# Side-chain choices in a nanobody against a peptidase M28 domain-containing protein

The target was a peptidase M28 domain-containing protein.

Target sequence: MTKTFGTALNCIDGRTQIPVTKWLKRHFGVDYVDLITEPGMDRVLSQATYIELDRIRKNAVISIEAHHSKVIVVVGHYDCAANPVSDEQHFKDIQASVQTVRSWCLPVVVVGLWVDQFSDVYVIC

Starting nanobody, numbered sequentially along its chain: DVQLVESGGGLVQPGGSLRLSCAASGFTDSIKFMGWFRQAPGKEREFIGAIFRRNGATFYAVSVKGRFTISRDNSKNTLYLQMNSLRPEDTAVYYCAAQEATNIVDPNYYDYWGQGTLVTVSS

The two are predicted to dock like this:
Amino acid sequence: MTKTFGTALNCIDGRTQIPVTKWLKRHFGVDYVDLITEPGMDRVLSQATYIELDRIRKNAVISIEAHHSKVIVVVGHYDCAANPVSDEQHFKDIQASVQTVRSWCLPVVVVGLWVDQFSDVYVIC
Amino acid sequence: DVQLVESGGGLVQPGGSLRLSCAASGFTDSIKFMGWFRQAPGKEREFIGAIFRRNGATFYAVSVKGRFTISRDNSKNTLYLQMNSLRPEDTAVYYCAAQEATNIVDPNYYDYWGQGTLVTVSS
């Protein structure tokens, strides 16, 4: 049987990685999660410089093409040192980040997630 | 017993404004979001925006960004939807809703709904 993968474009913040992995296993039935990280991923993907975006996109392509990942999640979270903005601004950053990732036209669903201070994972787009 | 009662709907001309109210009662701590949806005739319910109960943070659908504002009065347990620059396309039944789940935009994840209030935008 072929094992399945999901892809997380996530902050480096360790408080969020297990909640997101569990969410992907529960909601998409994946066996493994490829983690692609930047400090403040929702800021990075929303504010888009060529250099930062190109490296993240290339890693996402590897996850999709080599591991046949079923889904990409884009993750923002509370108390983010690299994106120290309000929850409302994080929601906007996640929305913009998902649009950026969808513009890469990869053949997978792209979902925007928010992780709060209680480790709850919310779908926002 | 959770109850949501919308009010403030009516007839308004294009370009006008209207404020909807949602009186809420019976909420438990498990309810995390309140939101506004609308349903035009023959269409699916459309997400408008939501507010986190814990901190008041708001989130809006792109289709209404800049025209609609969600606010609340915690002393009255009331949620508001201020609608400005109304268009004929905004004609719909508007619903207040609340959920315990974590999918903010999908109406199927909202557990509690009001009866709806009709907004008609017409000359």
């Amino acid at each position: 049987m072929t094992k399945t993968f999901g892809t997380a474009l996530n902050c480096i913040d360790g408080r969020t990685q297990i909640p997101v992995t569990k969410w992907l296993k529960r909601h998409f039935g994946v066996d493994y999660v490829d983690l692609i990280t930047e400090p403040g991923m929702d800021r990075v993907l929303s504010q888009a410089t060529y250099i930062e975006l190109d490296r993240i996109r290339k890693n996402a392509v590897i996850s999709i093409e080599a591991h046949h990942s079923k889904v990409i999640v884009v993750v923002g979270h509370y108390d983010c040192a690299a994106n120290p903005v309000s929850d409302e601004q994080h929601f906007k950053d996640i929305q913009a980040s998902v649009q950026t990732v969808r513009s890469w036209c990869l053949p997978v669903v792209v979902v925007g997630l928010w992780v709060d201070q209680f480790s709850d994972v919310y779908v926002i787009c | 017993d959770v109850q949501l009662v919308e009010s403030g709907g009516g007839l308004v001309q294009p370009g006008g404004s209207l404020r909807l109210s949602c009186a809420a009662s019976g909420f438990t701590d498990s309810i995390k979001f309140m939101g506004w949806f609308r349903q035009a005739p023959g269409k699916e319910r459309e997400f408008i925006g939501a507010i986190f109960r814990r901190n008041g943070a708001t989130f809006y659908a792109v289709s209404v960004k800049g025209r609609f504002t969600i606010s609340r009065d915690n002393s009255k347990n009331t949620l508001y939807l201020q609608m400005n620059s109304l268009r004929p396309e905004d004609t719909a039944v508007y619903y207040c809703a609340a959920q315990e789940a974590t999918n903010i935009v999908d109406p199927n994840y909202y557990d509690y709904w009001g009866q709806g209030t009709l907004v008609t935008v017409s000359s």

All structures and binding effects described here came from computation rather than measurement.

## 1. F52I and A57W

Both substitutions lay in the binder's CDR2, where Phe52 rested against target Phe91 and Ala57 grazed target Asp87, Glu88 and Phe91. The pair brought a large predicted loss against the starting design. No reliable binding geometry emerged. Tryptophan may have been too bulky for alanine's place, but this variant could not separate the two effects.

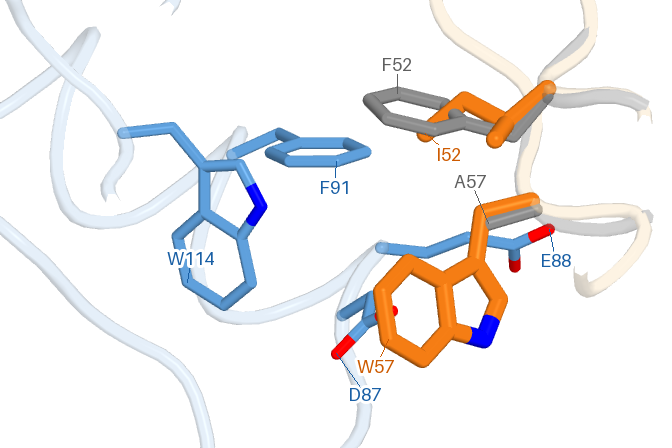
A57W and F52I are laid onto the earlier pose, with old side chains gray, new ones orange, and target Asp87, Glu88, Phe91 and Trp114 blue. Only one of the repeated predictions is pictured each time, with dashes for its possible hydrogen bonds; the text follows the consensus of the predictions, so the two can differ.

## 2. T58K, F59Y and V105F

In CDR2, Thr58 hydrogen-bonded to target Glu88, and Phe59 lay against target Phe91 and Gln95. In CDR3, Val105 brushed target Val123 and Ile124. Changing all three caused a large predicted loss. The model could not place the nanobody with confidence, and no single substitution could be blamed.

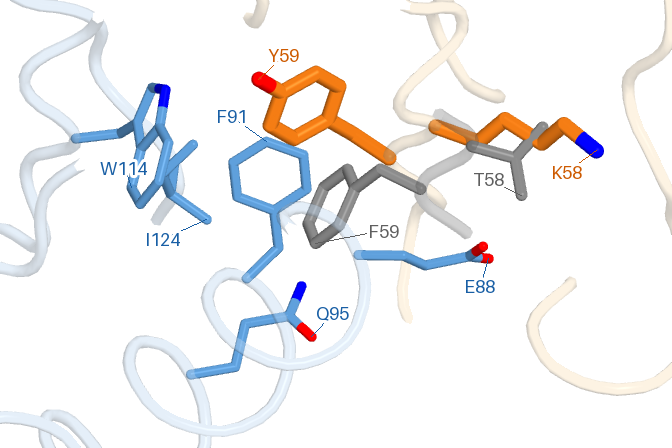
F59Y and T58K are shown with target Glu88, Phe91, Gln95, Trp114 and Ile124.

## 3. R53V

Binder Arg53, in CDR2, had no lasting contact with the target. Predicted binding was essentially unchanged by valine, and the starting design remained the best design so far. Val53 made no lasting contact either, although binder Val62 now met target Gln95. The arginine's charge seemed dispensable.

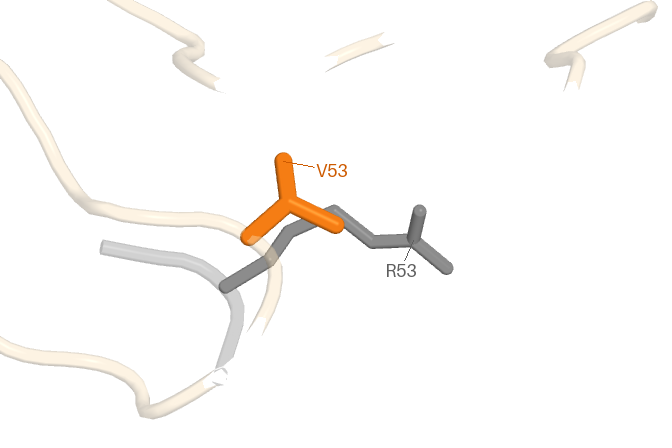
R53V is shown with no target residue near enough to draw.

## 4. A57V

This variant altered only binder Ala57, which lightly touched target Asp87, Glu88 and Phe91. The result was a predicted loss. The complex was too uncertain for new contacts to be read. Valine branches close to the backbone and may have crowded a space suited to a methyl group.

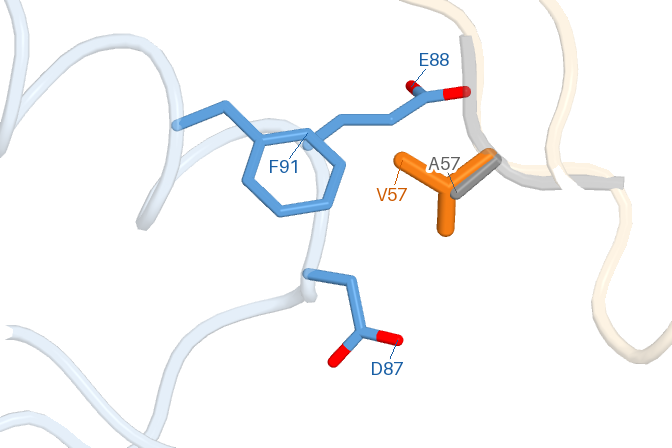
A57V is laid onto the earlier pose beside target Asp87, Glu88 and Phe91.

## 5. F59Y

A hydroxyl was added to binder Phe59, whose ring contacted target Phe91 and Gln95. A predicted loss followed, with no dependable pose. Burying a hydroxyl without a hydrogen-bond partner is costly, which may explain why tyrosine suited this site less well.

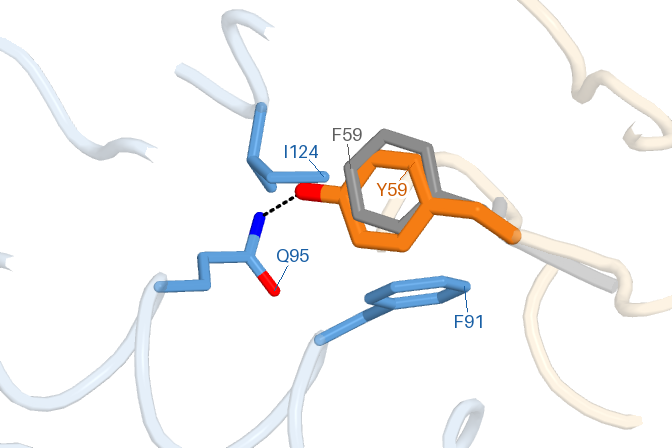
F59Y appears with target Phe91, Gln95 and Ile124.

## 6. I104E

Ile104 in CDR3 formed a backbone-to-backbone hydrogen bond with target Val123 and leaned on Ile124 in the same strand. Glutamate produced a large predicted loss. The binding mode became uncertain, plausibly because a carboxylate would have had to shed water beside a hydrophobic stretch of the target.

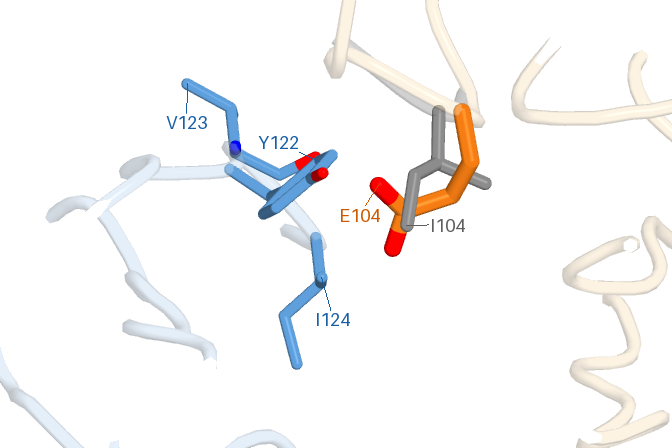
I104E is laid onto the earlier pose beside target Tyr122, Val123 and Ile124.

## 7. V105M

The next binder residue, Val105, made only glancing contact with target Val123 and Ile124. With methionine there, the predicted loss was large. No trustworthy arrangement was found, and the light original contacts did not explain so big an effect. The longer side chain may have lacked room.

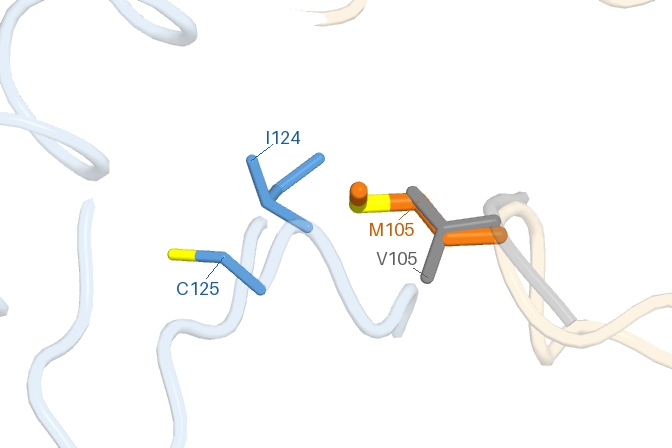
V105M is shown near target Ile124 and Cys125.

## 8. T58N

Asparagine replaced binder Thr58, which hydrogen-bonded to target Glu88 through both backbone and side chain. The prediction was neutral, and the substitution was not kept. Asn58 merely skimmed target Glu88 and Phe91. The lost bonds apparently offered little net benefit, as is common when water competes for the same groups.

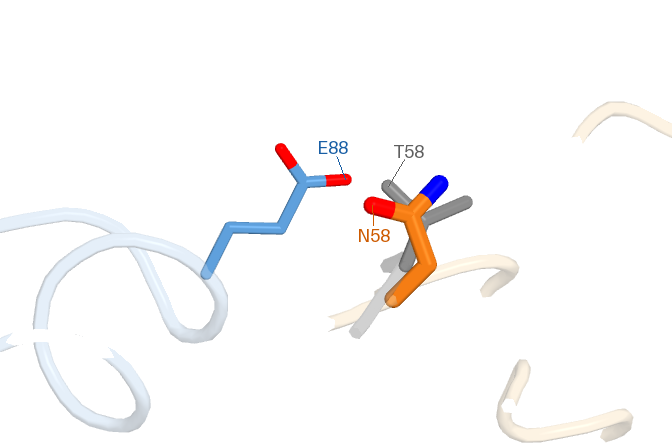
T58N is shown beside target Glu88.

## 9. F52I

Binder Phe52, which sat against target Phe91, was now changed alone. Isoleucine gave a predicted loss and left the nanobody's placement unresolved. Its shape, branched right beside the backbone, may have fitted poorly. One replacement could not establish whether the ring itself mattered.

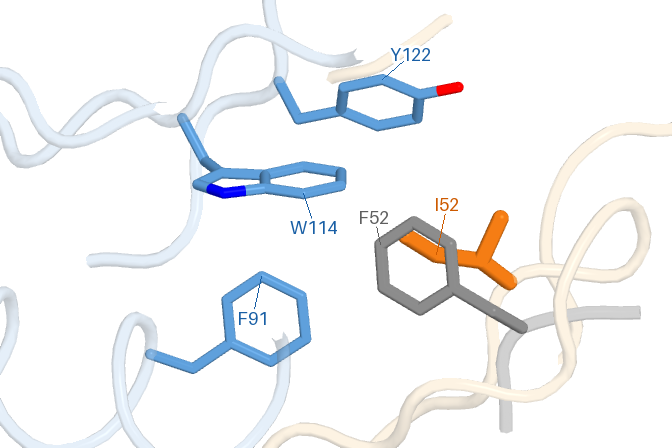
F52I appears among target Phe91, Trp114 and Tyr122.

## 10. R53V, G56D and I104V

In CDR2, Arg53 had no stable target partner and Gly56 grazed target Glu88. In CDR3, Ile104 bonded to the backbone of target Val123 and contacted Ile124 next to it. Together the substitutions yielded a predicted gain, and all three entered the best design so far.

Val53 stayed out of steady contact, and Asp56 only brushed target Glu88. Val104 kept the backbone bond but gave up the packing against target Ile124, while binder Lys32 lost its salt bridge to target Asp120. These contacts did not explain the gain, and no single substitution could take the credit.

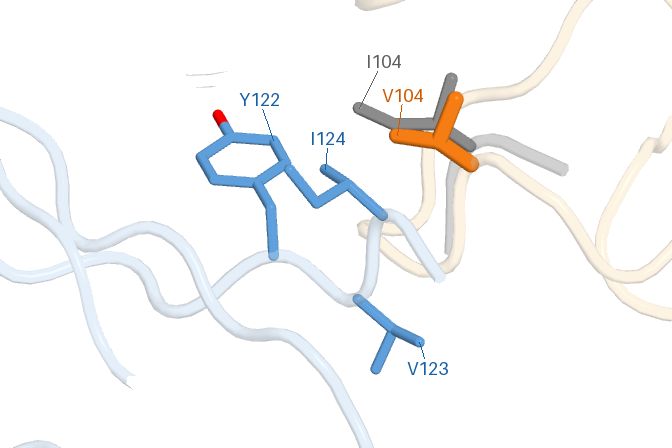
I104V is shown along target Tyr122, Val123 and Ile124.

## 11. F52L and F59Y

In the updated binder, Phe52 contacted target Phe91, Trp114 and Tyr122, while Phe59 contacted target Phe91, Gln95 and Ile124. Replacing both led to a large predicted loss, without a credible pose. Tyr59 was a reasonable suspect, having been unfavorable alone, but leucine's part could not be judged here.

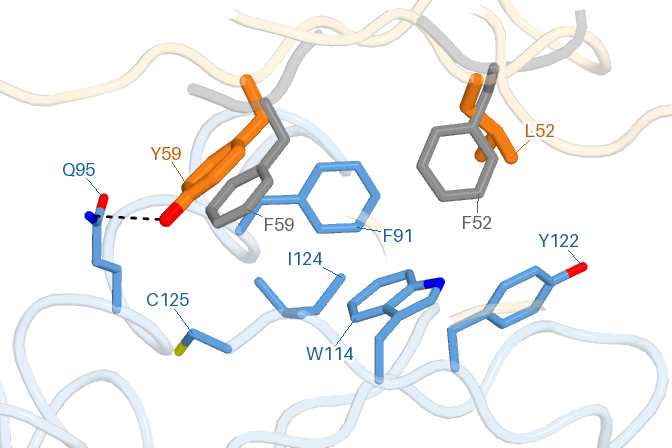
F52L and F59Y appear with target Phe91, Gln95, Trp114, Tyr122 and Ile124.

## 12. F52L and D56S

Leucine again replaced binder Phe52 against target Phe91, Trp114 and Tyr122, while serine replaced binder Asp56 at the fringe of target Glu88. This variant showed a predicted gain and became the best design so far.

Leu52 lightly touched target Asp87 and Phe91, Ser56 still grazed target Glu88, and binder Arg54 lost a salt bridge to target Asp116. Leucine may have eased crowding, or serine may have removed repulsion from the nearby glutamate. The pairing left both readings open.

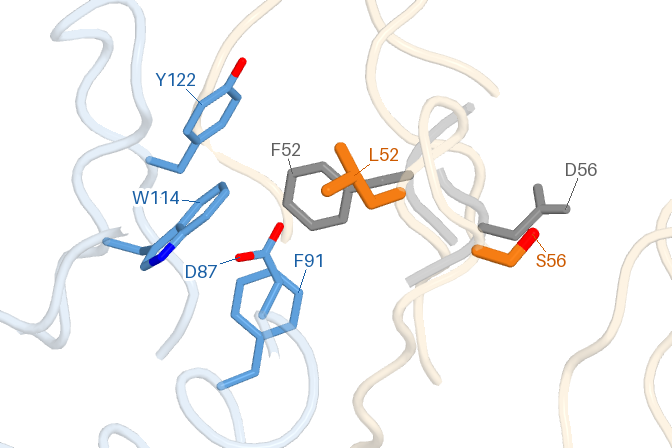
F52L and D56S are shown with target Asp87, Phe91, Trp114 and Tyr122.

## 13. L52F

Binder Leu52, in light contact with target Asp87 and Phe91, was returned to phenylalanine while Ser56 stayed. The reversal caused a large predicted loss.

The ring lay against target Phe91 and Tyr122. Binder Thr58 gained a backbone hydrogen bond to target Glu88, and binder Val62 reached target Gln95. However, binder Phe33 lost its packing with target Phe91, as did binder Ala57 with target Asp87 and Glu88. This comparison isolated leucine's benefit in this background, and suggested that it let neighboring residues settle more favorably.

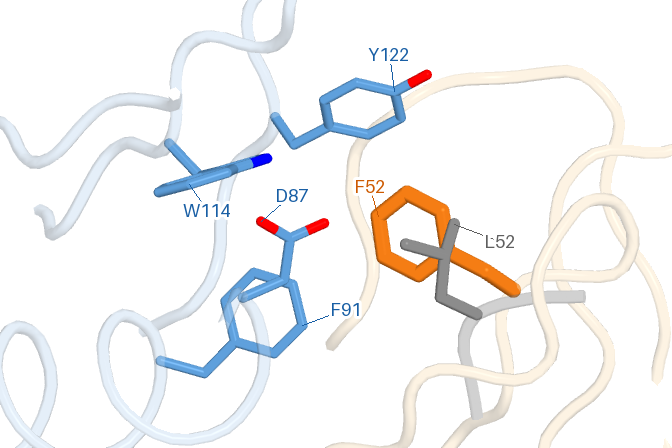
L52F appears with target Asp87, Phe91, Trp114 and Tyr122.

## 14. F33Y

Phe33 in CDR1 nestled against the rings of target Phe91 and Tyr122. A large predicted loss accompanied the change to tyrosine. The model offered no convincing complex. As at binder position 59, the hydroxyl may have found neither room nor a polar partner.

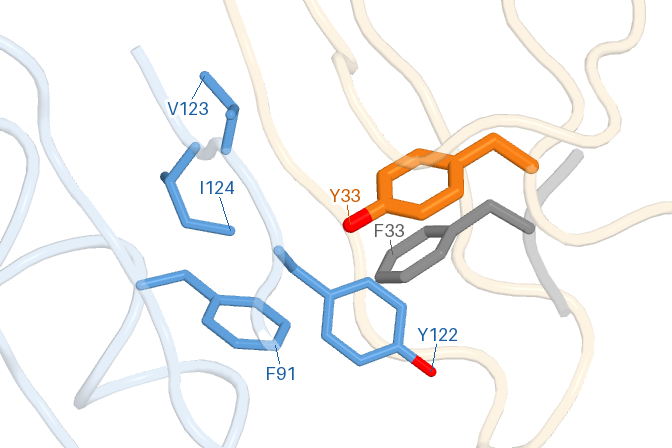
F33Y is shown with target Phe91, Tyr122, Val123 and Ile124.

## 15. T58A

Binder Thr58 still hydrogen-bonded to target Glu88, using a hydroxyl that alanine lacks. The substitution delivered a predicted gain and joined the best design so far. Ala58 made only faint contact with target Glu88 and Phe91. As with T58N, the bond seemed expendable, and the smaller side chain perhaps allowed CDR2 to sit more comfortably.

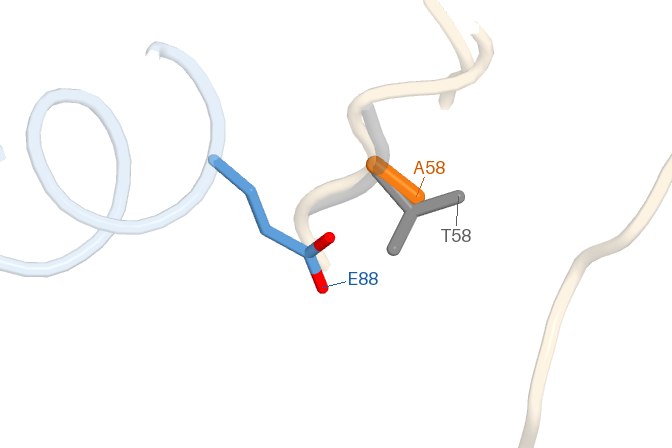
T58A is shown next to target Glu88.

## 16. F59I

Isoleucine replaced binder Phe59, which spanned target Phe91, Gln95 and Ile124. The outcome was a predicted loss.

Ile59 retained target Phe91 and Ile124 but no longer reached Gln95. Binder Val104 and Val105 also lost their packing against target Tyr122 and Ile124, respectively. A salt bridge from binder Lys32 to target Asp120 and a backbone hydrogen bond from binder Ala58 to target Glu88 did not compensate. Hydrophobicity alone seemed insufficient without the ring's reach and flat shape.

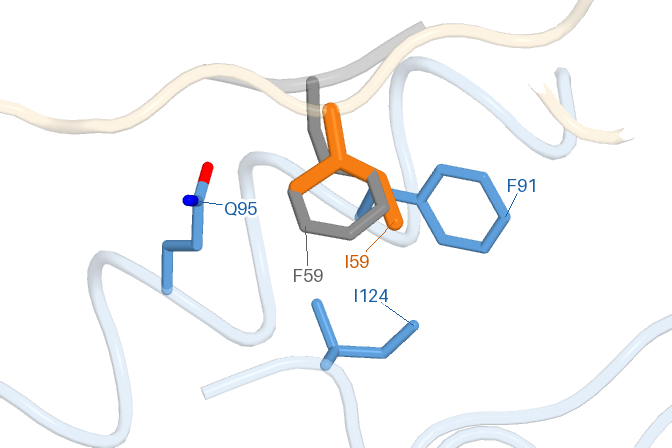
F59I appears beside target Phe91, Gln95 and Ile124.

## 17. R54G, A57V and V105L

Binder Arg54 formed a salt bridge with target Asp87 and a hydrogen bond with target Gln117. Binder Ala57 fitted against target Asp87, Glu88 and Phe91, and binder Val105 against target Ile124. The combined change gave a large predicted loss, and no pose could be trusted. A57V had already been unfavorable alone, though removing the arginine or enlarging position 105 could also have contributed.

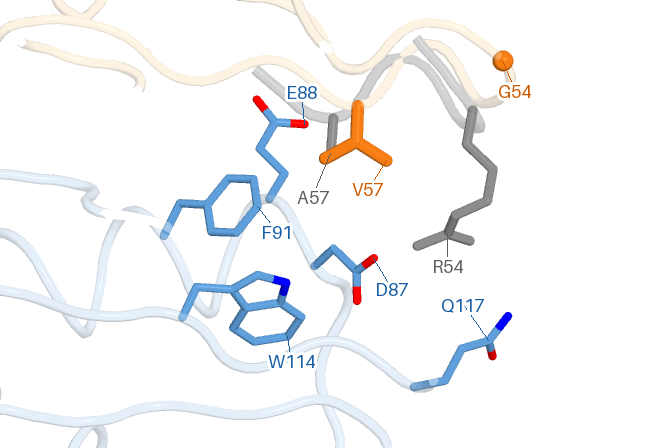
A57V and R54G are shown with target Asp87, Glu88, Phe91, Trp114 and Gln117.

## The final design and what the predictions favored

Variant 15 was the best overall. It carried F52L, R53V, G56S, T58A and I104V, with a confidently modelled interface and a large predicted gain over the start.

Final sequence: DVQLVESGGGLVQPGGSLRLSCAASGFTDSIKFMGWFRQAPGKEREFIGAILVRNSAAFYAVSVKGRFTISRDNSKNTLYLQMNSLRPEDTAVYYCAAQEATNVVDPNYYDYWGQGTLVTVSS

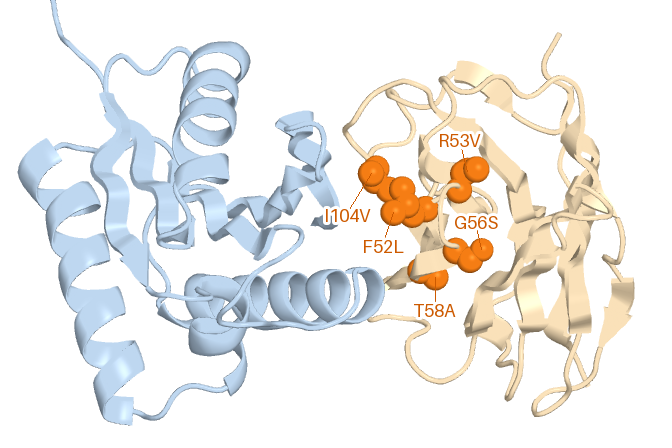
The final complex is shown with the target pale blue, the binder pale orange, and side chains differing from the start as orange spheres.

The predictions favored a binder whose CDR3 paired with a target strand. Binder Thr102 and Val104 made backbone hydrogen bonds with target Val123, while binder Val105 rested on target Ile124. Valine suited both 104 and 105, whereas glutamate at 104 and methionine at 105 were disfavored.

Around target Phe91, the preferred binder residues were phenylalanine at 33 and 59 and alanine at 57 and 58. Leucine suited position 52, contacting target Trp114 in the final model. Binder Arg54 and Asn55 supplied polar contacts to target Asp87, although neither was tested alone.

The predictions argued against tyrosine at binder positions 33 or 59, isoleucine at 52 or 59, restoring phenylalanine at 52, and added bulk at 57. Overall, closely fitting nonpolar side chains appeared to matter more than extra polar bonds to target Glu88 or Asp120.